Q: What are the target and the starting design?

A: The target is tryptophanase from Mycolicibacterium iranicum, possibly just one domain: MLESELAWHLADEYGDRFTAADRSTVFVHIGAGDFAEAISFLLEVCARQRISLTAEALASLTEWLRVYDRSADFGAAVARVAG

The starting design is a 94-residue minibinder: SNMVSDETVEKLFKKLEKLAGKRISEKEAKERIEKAQKYAEEQGLEIVYARRNGEIWLLTIAVEYKGNLYRVVVLYNKEDGLFQVYVKFVRKLR

Structure prediction before any mutation:
């Protein structure tokens, strides 16, 4: 799954649970093409709101960390929501 | 590049920026986003995203302005039956 596709999928699946301001922030990052920033912010919101991700979403995020070499910057954030 | 002038980009921006921060009806939101998309297409600008689905409507237009690449990001976010409008001008590095 492309980083852009992952960002869109997570935003569509989880964004309705966020405040309007947080949802807007995610989609502005996506619109700008800042997909890693969009995913990172989404994970932060999910952690803060204690939103559990599906096993499928977590698998996609784990692959994203590896394929896009994001583990150093975002591995802890993914682990936090793996709950 | 296409024949779109800096002045044309400035006019597009000023029109879109007037809506920023406003809360508008779904009918007006539809009219405004369609008008913006049509204008961009008529000017030959690239539409990066044109999505109207559920609570989020997104229009992203690629522009060249003063020799740099930008994205105009127009977001309509539905809350309490109204759409809140966000407009951002984001510089993209080449």
């Amino acid at each position: 799954m492309l980083e852009s596709e992952l960002a869109w999928h997570l935003a569509d699946e989880y964004g309705d649970r966020f405040t309007a301001a947080d949802r807007s922030t995610v989609f502005v990052h996506i619109g700008a093409g800042d997909f890693a920033e969009a995913i990172s912010f989404l994970l932060e919101v999910c952690a803060r709101q204690r939103i559990s991700l599906t096993a499928e979403a977590l698998a996609s995020l784990t692959e994203w960390l590896r394929v896009y070499d994001r583990s150093a910057d975002f591995g802890a954030a993914v682990a936090r929501v793996a709950g | 590049s296409n024949m779109v002038s800096d002045e044309t980009v400035e006019k597009l921006f000023k029109k879109l920026e007037k809506l920023a921060g406003k809360r508008i009806s779904e009918k007006e939101a539809k009219e405004r986003i369609e008008k913006a998309q049509k204008y961009a297409e008529e000017q030959g600008l690239e539409i990066v995203y044109a999505r109207r689905n559920g609570e989020i409507w997104l229009l992203t237009i690629a522009v060249e302005y003063k020799g740099n690449l930008y994205r105009v990001v127009v977001l309509y976010n539905k809350e309490d039956g109204l759409f809140q409008v966000y407009v951002k001008f984001v510089r993209k590095l080449r």

Q: Where do they meet?

A: The binder's sheet lies across a mostly helical site. The target offers aromatic Trp8 and Phe27, acidic Asp12, Asp16 and Asp34, basic Arg23, and small Gly31 and Ala32, whose backbone accepts hydrogen bonds. All structures here are computed, and each effect comes from comparing modelled interfaces rather than from measurement.

Q: What do E55W, L75E and E79K do to the binder?

A: They are predicted to be severely damaging. No reliable complex emerges, so the cause is uncertain, though Glu75 puts charge where leucine covered the target's Ser24 and Phe27.

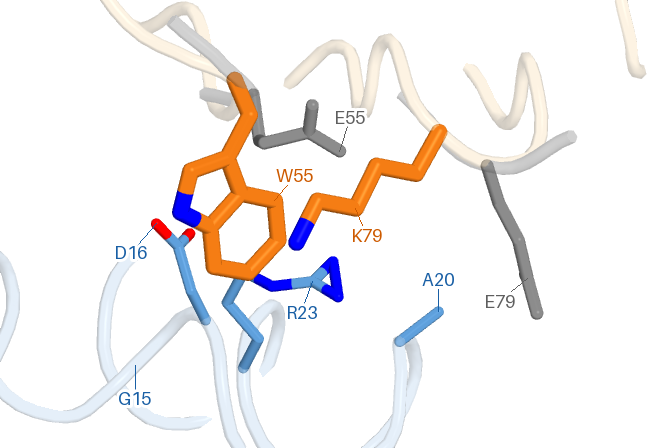
E55W and E79K, laid onto the earlier pose near target Asp16, Ala20 and Arg23, with old side chains gray, new ones orange and target residues blue. Dashes in these pictures mark polar contacts in a single prediction; the discussion ignores those that don't recur across predictions.

Q: And R51Y, I56E and R71L?

A: Predicted affinity is far lower, again without a trustworthy placement. The new side chains cannot reproduce binder Arg51's salt bridge to target Asp12 or Arg71's hydrogen bonds to the target backbone, and Glu56 is less suited to covering target Phe27.

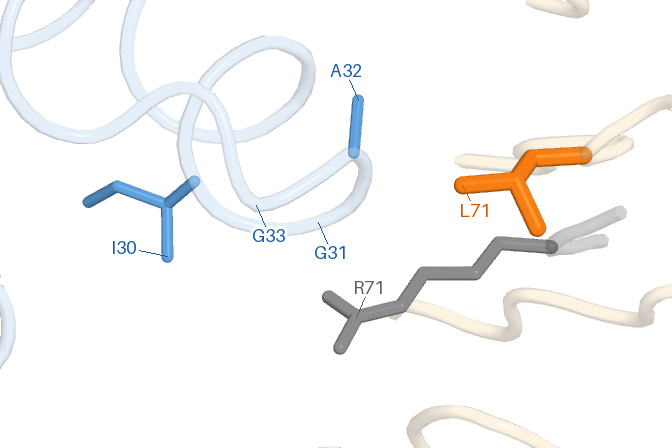
R71L beside target Gly31 and Ala32.

Q: What about N53T, I56V and N77Q?

A: These are predicted to boost binding, giving the best design so far. Loop residue Thr53 gains contact with target Trp8, while Val56 keeps target Phe27 but leaves Arg23. The longer Gln77 rests against target Arg23 and Ser24 and hydrogen-bonds to the backbone of Ala20 and Ser24. No change can be credited alone.

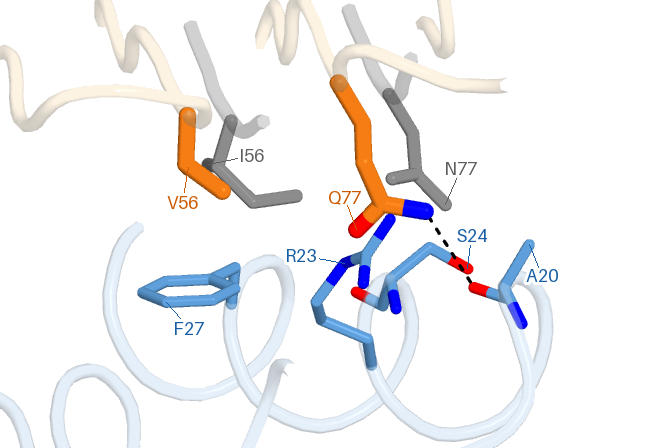
N77Q and I56V near target Ala20, Arg23, Ser24 and Phe27.

Q: How do R51T and K92R fare on that design?

A: The variant is far inferior by the score. Arg92 preserves the lysine's links to target Ala32 and Asp34. Thr51 still meets target Trp8 but loses a salt bridge, here to Glu5, making it the likelier culprit.

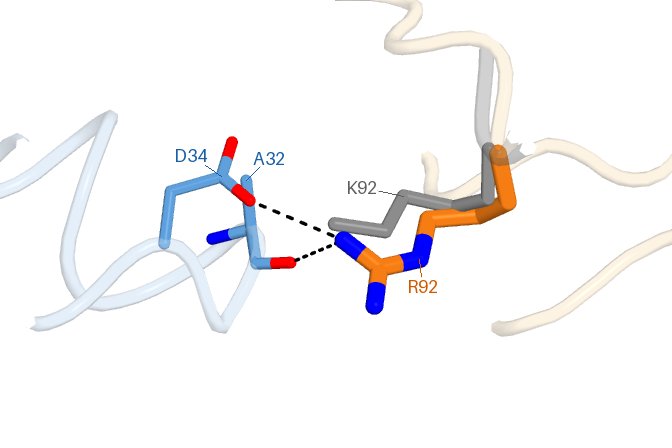
K92R beside target Ala32 and Asp34.

Q: What follows from R71E and K78L?

A: They are predicted to diminish binding sharply. Binder Arg71 donated a hydrogen bond to target Ala32's backbone, which glutamate's side chain cannot do. Position 78 also loses its backbone hydrogen bond to target Arg23.

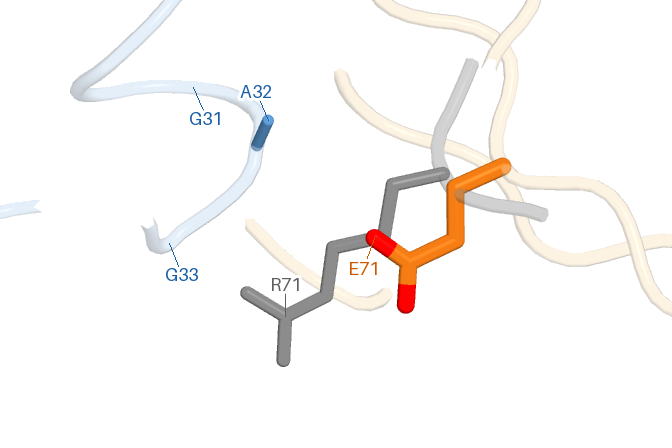
R71E near target Gly31, Ala32 and Gly33.

Q: And Y49I, R51Y and L75N?

A: The set is predicted to be highly damaging, and the binder's position becomes uncertain. Tyr49 and Arg51 both lay against target Trp8, while Leu75 gave target Phe27 a greasy partner that polar asparagine would probably replace poorly.

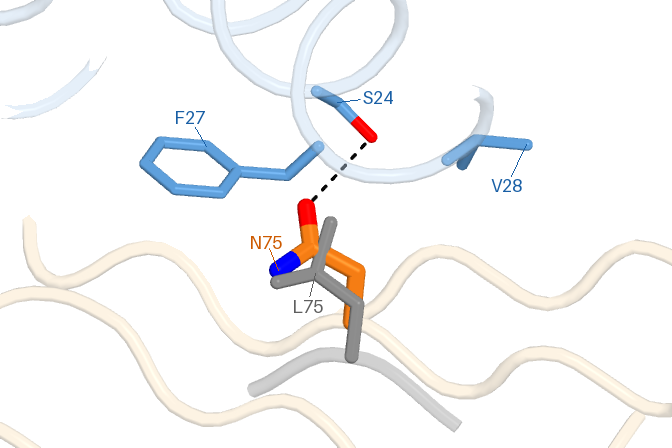
L75N near target Ser24, Phe27 and Val28.

Q: What happens with Y49E and E55L?

A: The pair is predicted to be advantageous and becomes the best design so far. In the binder's loop, Glu55 sat near the like charge of target Asp16. Leucine removes that likely repulsion and nestles among target Asp12, Gly15, Asp16 and Phe27, plausibly explaining the gain. Glu49 keeps target Trp8 but gives up Ile30.

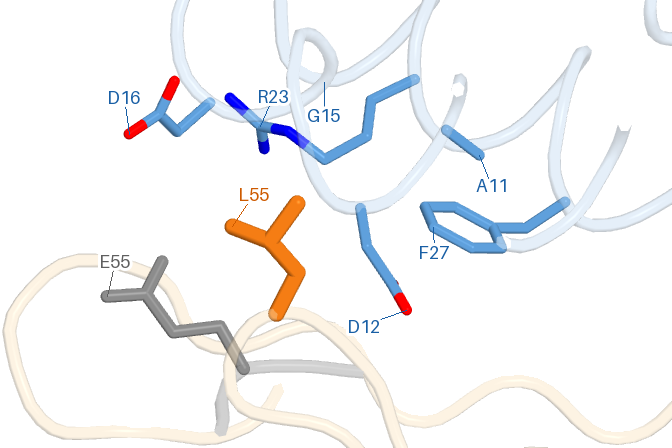
E55L among target Asp12, Gly15, Asp16 and Phe27.

Q: From there, what do E49W and V73F do?

A: Predicted affinity is much lower. Trp49 reaches target Gly31 and Phe35, and Phe73 retains Gly31 and Ala32. However, binder Thr60 loses its hydrogen bond to target Gly31, and Leu55 loses target Asp12 and Phe27. The large rings may push the sheet out of place.

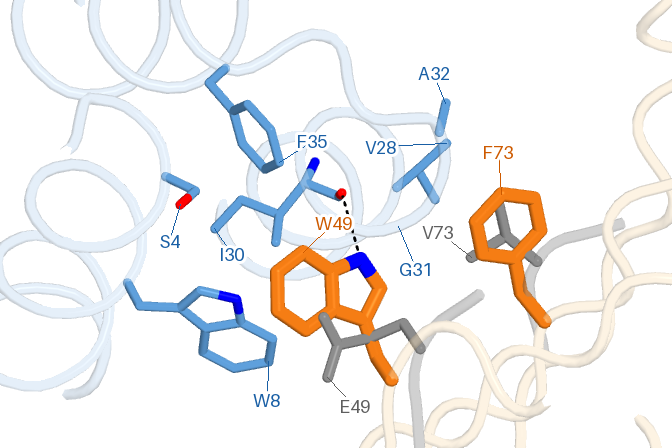
V73F and E49W near target Trp8, Gly31, Ala32 and Phe35.

Q: How about R51M, L55W and V90I?

A: They are predicted to diminish binding greatly. Met51 and Ile90 keep their predecessors' partners, but Trp55 holds only target Asp16 of leucine's neighbors, and binder Thr53 leaves target Trp8 and Asp12. Tryptophan may fit this loop poorly.

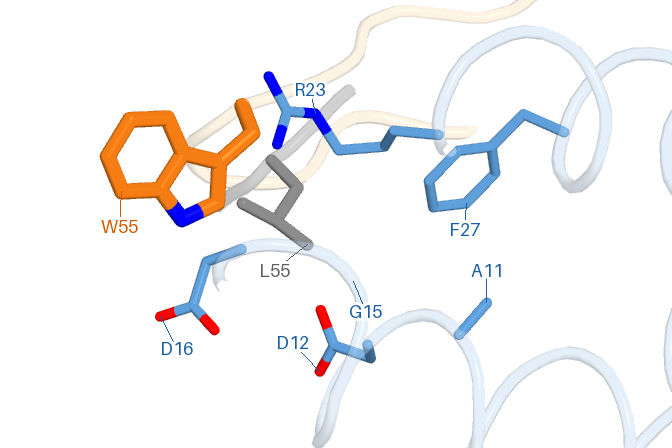
L55W near target Asp12, Gly15, Asp16 and Phe27.

Q: And L19I, V87I and V90I?

A: This variant is superior by the score and is carried forward. Binder Ile19 and Ile87 have no steady contact with the target, and Ile90 meets target Ala32 as valine did. Binder Gln77 settles back against target Ser24, but the contacts hardly explain the gain.

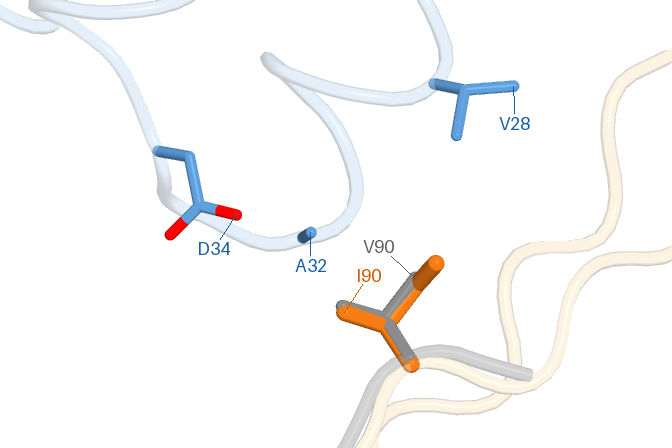
V90I near target Val28, Ala32 and Asp34.

Q: What do L55V and R71A do to that design?

A: They are predicted to be very damaging. Both shorter side chains seem to fall short: Val55 only grazes target Asp16, and Ala71 loses the hydrogen bond to target Ala32. Binder Thr53's contacts vanish too.

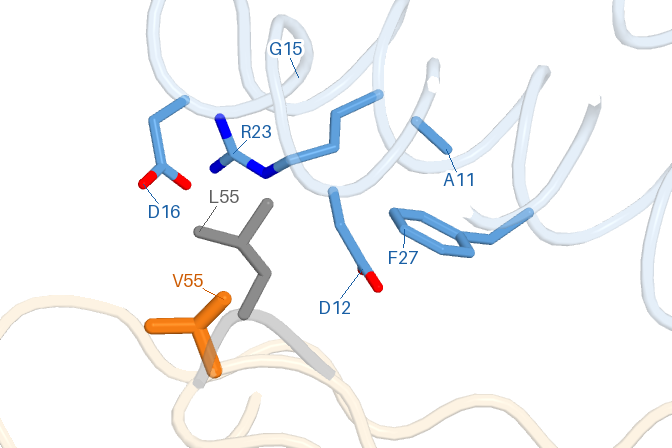
L55V near target Asp12, Gly15, Asp16 and Phe27.

Q: What about E49R, R51Q and K92L?

A: Predicted affinity is far lower. Arg49 gains hydrogen bonds to the backbone of target Ile30 and Gly31, but Gln51 loses the salt bridge to target Asp12, and Leu92 abandons target Ala32 and Asp34. The lost charge pairs probably outweigh the new bonds.

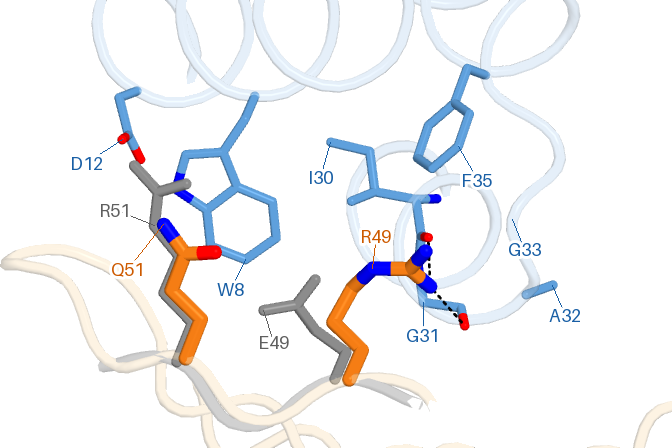
E49R and R51Q near target Trp8, Asp12, Ile30 and Gly31.

Q: And E49A, L58A and R71Q?

A: These are predicted to diminish binding steeply, with no dependable arrangement of the chains. The alanines trim side chains that covered target Trp8 and Gly31, and Gln71 replaces the arginine at target Ala32. Their separate effects are unknown.

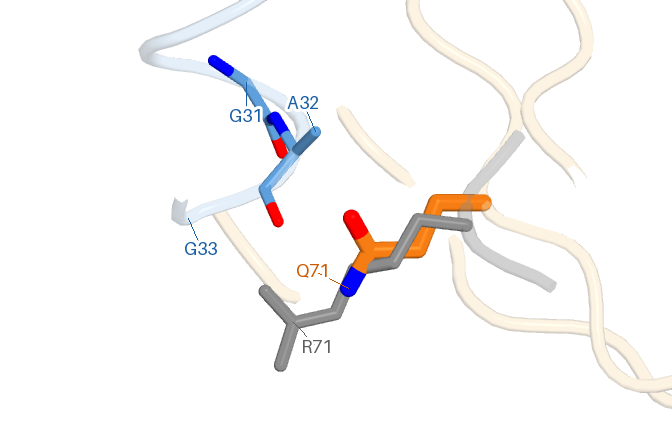
R71Q near target Gly31, Ala32 and Gly33.

Q: How do T53E, L55F and Y86F compare?

A: By the score they are far inferior. Phe55 keeps leucine's partners and adds target Arg23. Glu53, though, leaves target Trp8 and Asp12, perhaps repelled by the aspartate, and Phe86, lacking tyrosine's hydroxyl, only brushes target Ser24.

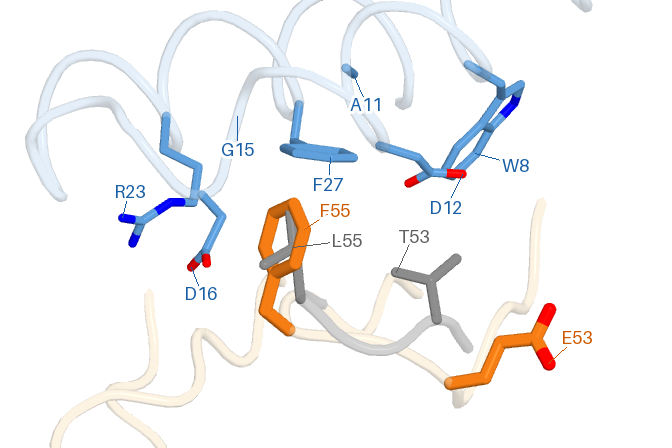
L55F and T53E near target Trp8, Asp12, Asp16, Arg23 and Phe27.

Q: What comes of K15L, L55R and K92E?

A: They are predicted to be heavily damaging. Arg55 pairs with target Asp16 but approaches the like charge of Arg23 and loses Phe27. Glu92 drops both lysine contacts, as expected for an acid facing target Asp34. Binder position 15 remains outside the interface.

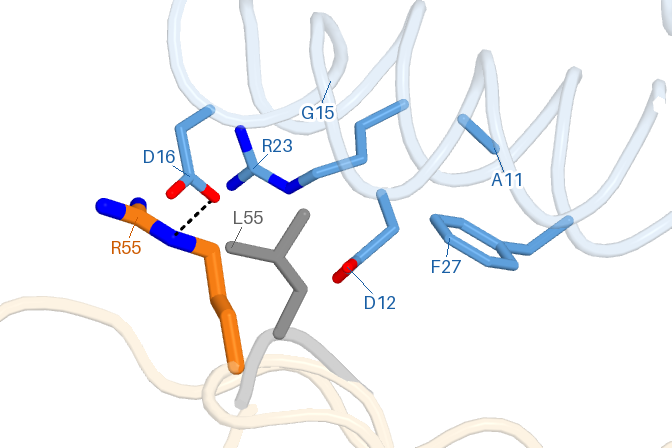
L55R near target Asp16, Arg23 and Phe27.

Q: And Q77D, E79D and I90V?

A: They are predicted to be tolerated, scoring about the same, and are not carried forward. Both aspartates form salt bridges with target Arg23. That may offset the loss of Gln77's hydrogen bonds to the target backbone and of position 90's contact with target Ala32.

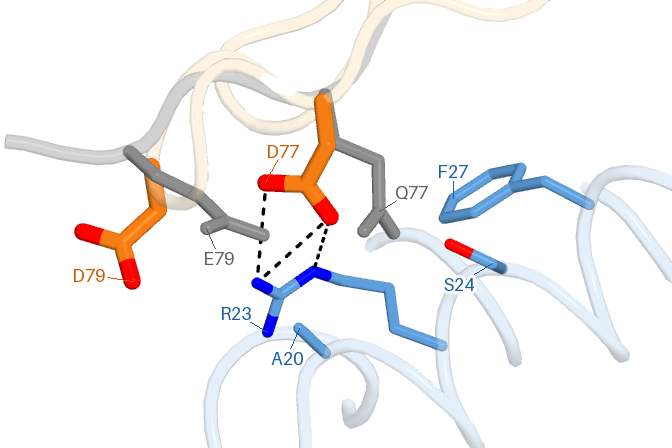
Q77D and E79D near target Ala20, Arg23 and Ser24.

Q: What about E49V, L55I and Y86Q?

A: Predicted affinity is lower. Gln86 hydrogen-bonds to target Ser24, but Val49 only skims target Trp8. Ile55 keeps target Gly15, Asp16 and Phe27 while losing Asp12, and binder Thr53 disengages, suggesting that side-chain shape matters in this loop.

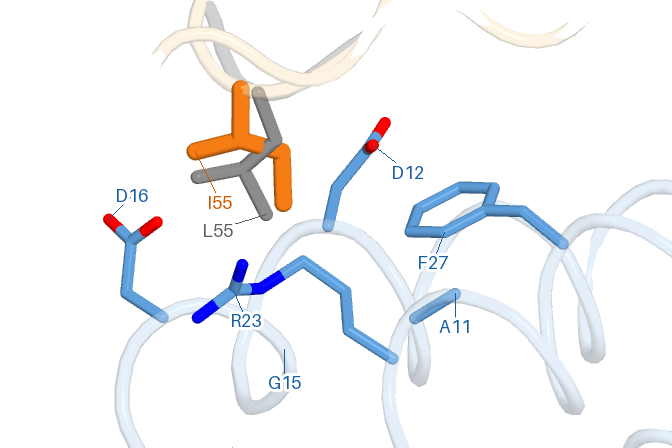
L55I near target Asp12, Gly15, Asp16 and Phe27.

Q: And E49Q, V73I and L75A?

A: The combination is predicted to diminish binding strongly. Gln49 adds hydrogen bonds to target Trp8 and Ile30, and Ile73 keeps valine's partners. Ala75, however, no longer reaches target Ser24 or Phe27, probably leaving a gap, and binder Arg51's salt bridge to target Asp12 disappears.

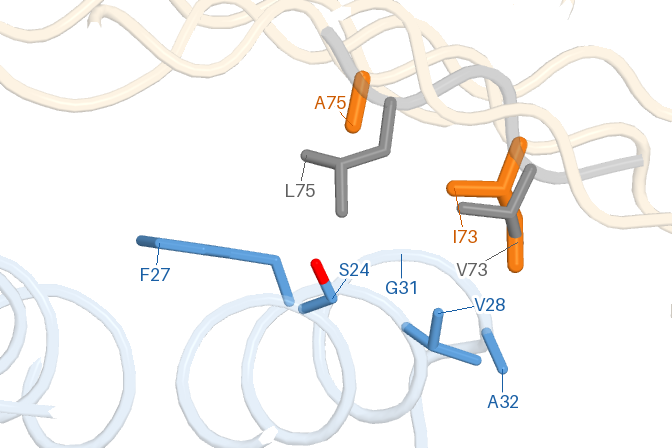
V73I and L75A near target Ser24, Phe27, Gly31 and Ala32.

Q: Which design is best overall?

A: The one carrying L19I, Y49E, N53T, E55L, I56V, N77Q, V87I and V90I. It is far superior to the start by the score, with a confidently predicted interface: SNMVSDETVEKLFKKLEKIAGKRISEKEAKERIEKAQKYAEEQGLEIVEARRTGLVWLLTIAVEYKGNLYRVVVLYQKEDGLFQVYIKFIRKLR

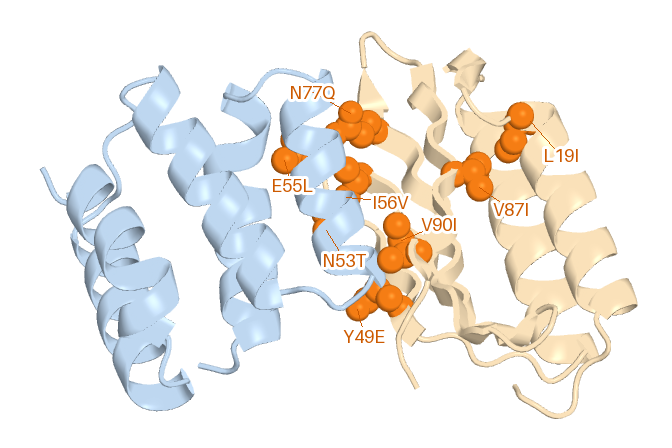
The final complex, with the target pale blue, the binder pale orange and side chains that differ from the start as orange spheres.

Q: What does this target want from a binder?

A: Changes always came in groups, so the advice for each position is an inference. The predictions favor a center of moderately sized nonpolar side chains: binder Leu55, Val56 and Leu75 around target Phe27, Leu58 against target Trp8 and Gly31, and Val73 and Ile90 against target Ala32. Binder Glu49 and Thr53 help cover target Trp8.

Around that center, they favor long, positive side chains: binder Arg51 for target Asp12, Arg71 for the backbone of target Ala32, and Lys92 for that backbone and Asp34. Binder Thr60 supplies a hydrogen bond to target Gly31, while position 77 accepts glutamine or, alongside Asp79, an aspartate facing target Arg23.

They disfavor replacing Arg51 or Arg71, removing the positive charge at 92, making 75 small or polar, putting charge or tryptophan at 55, and placing large rings at 49 and 73 together.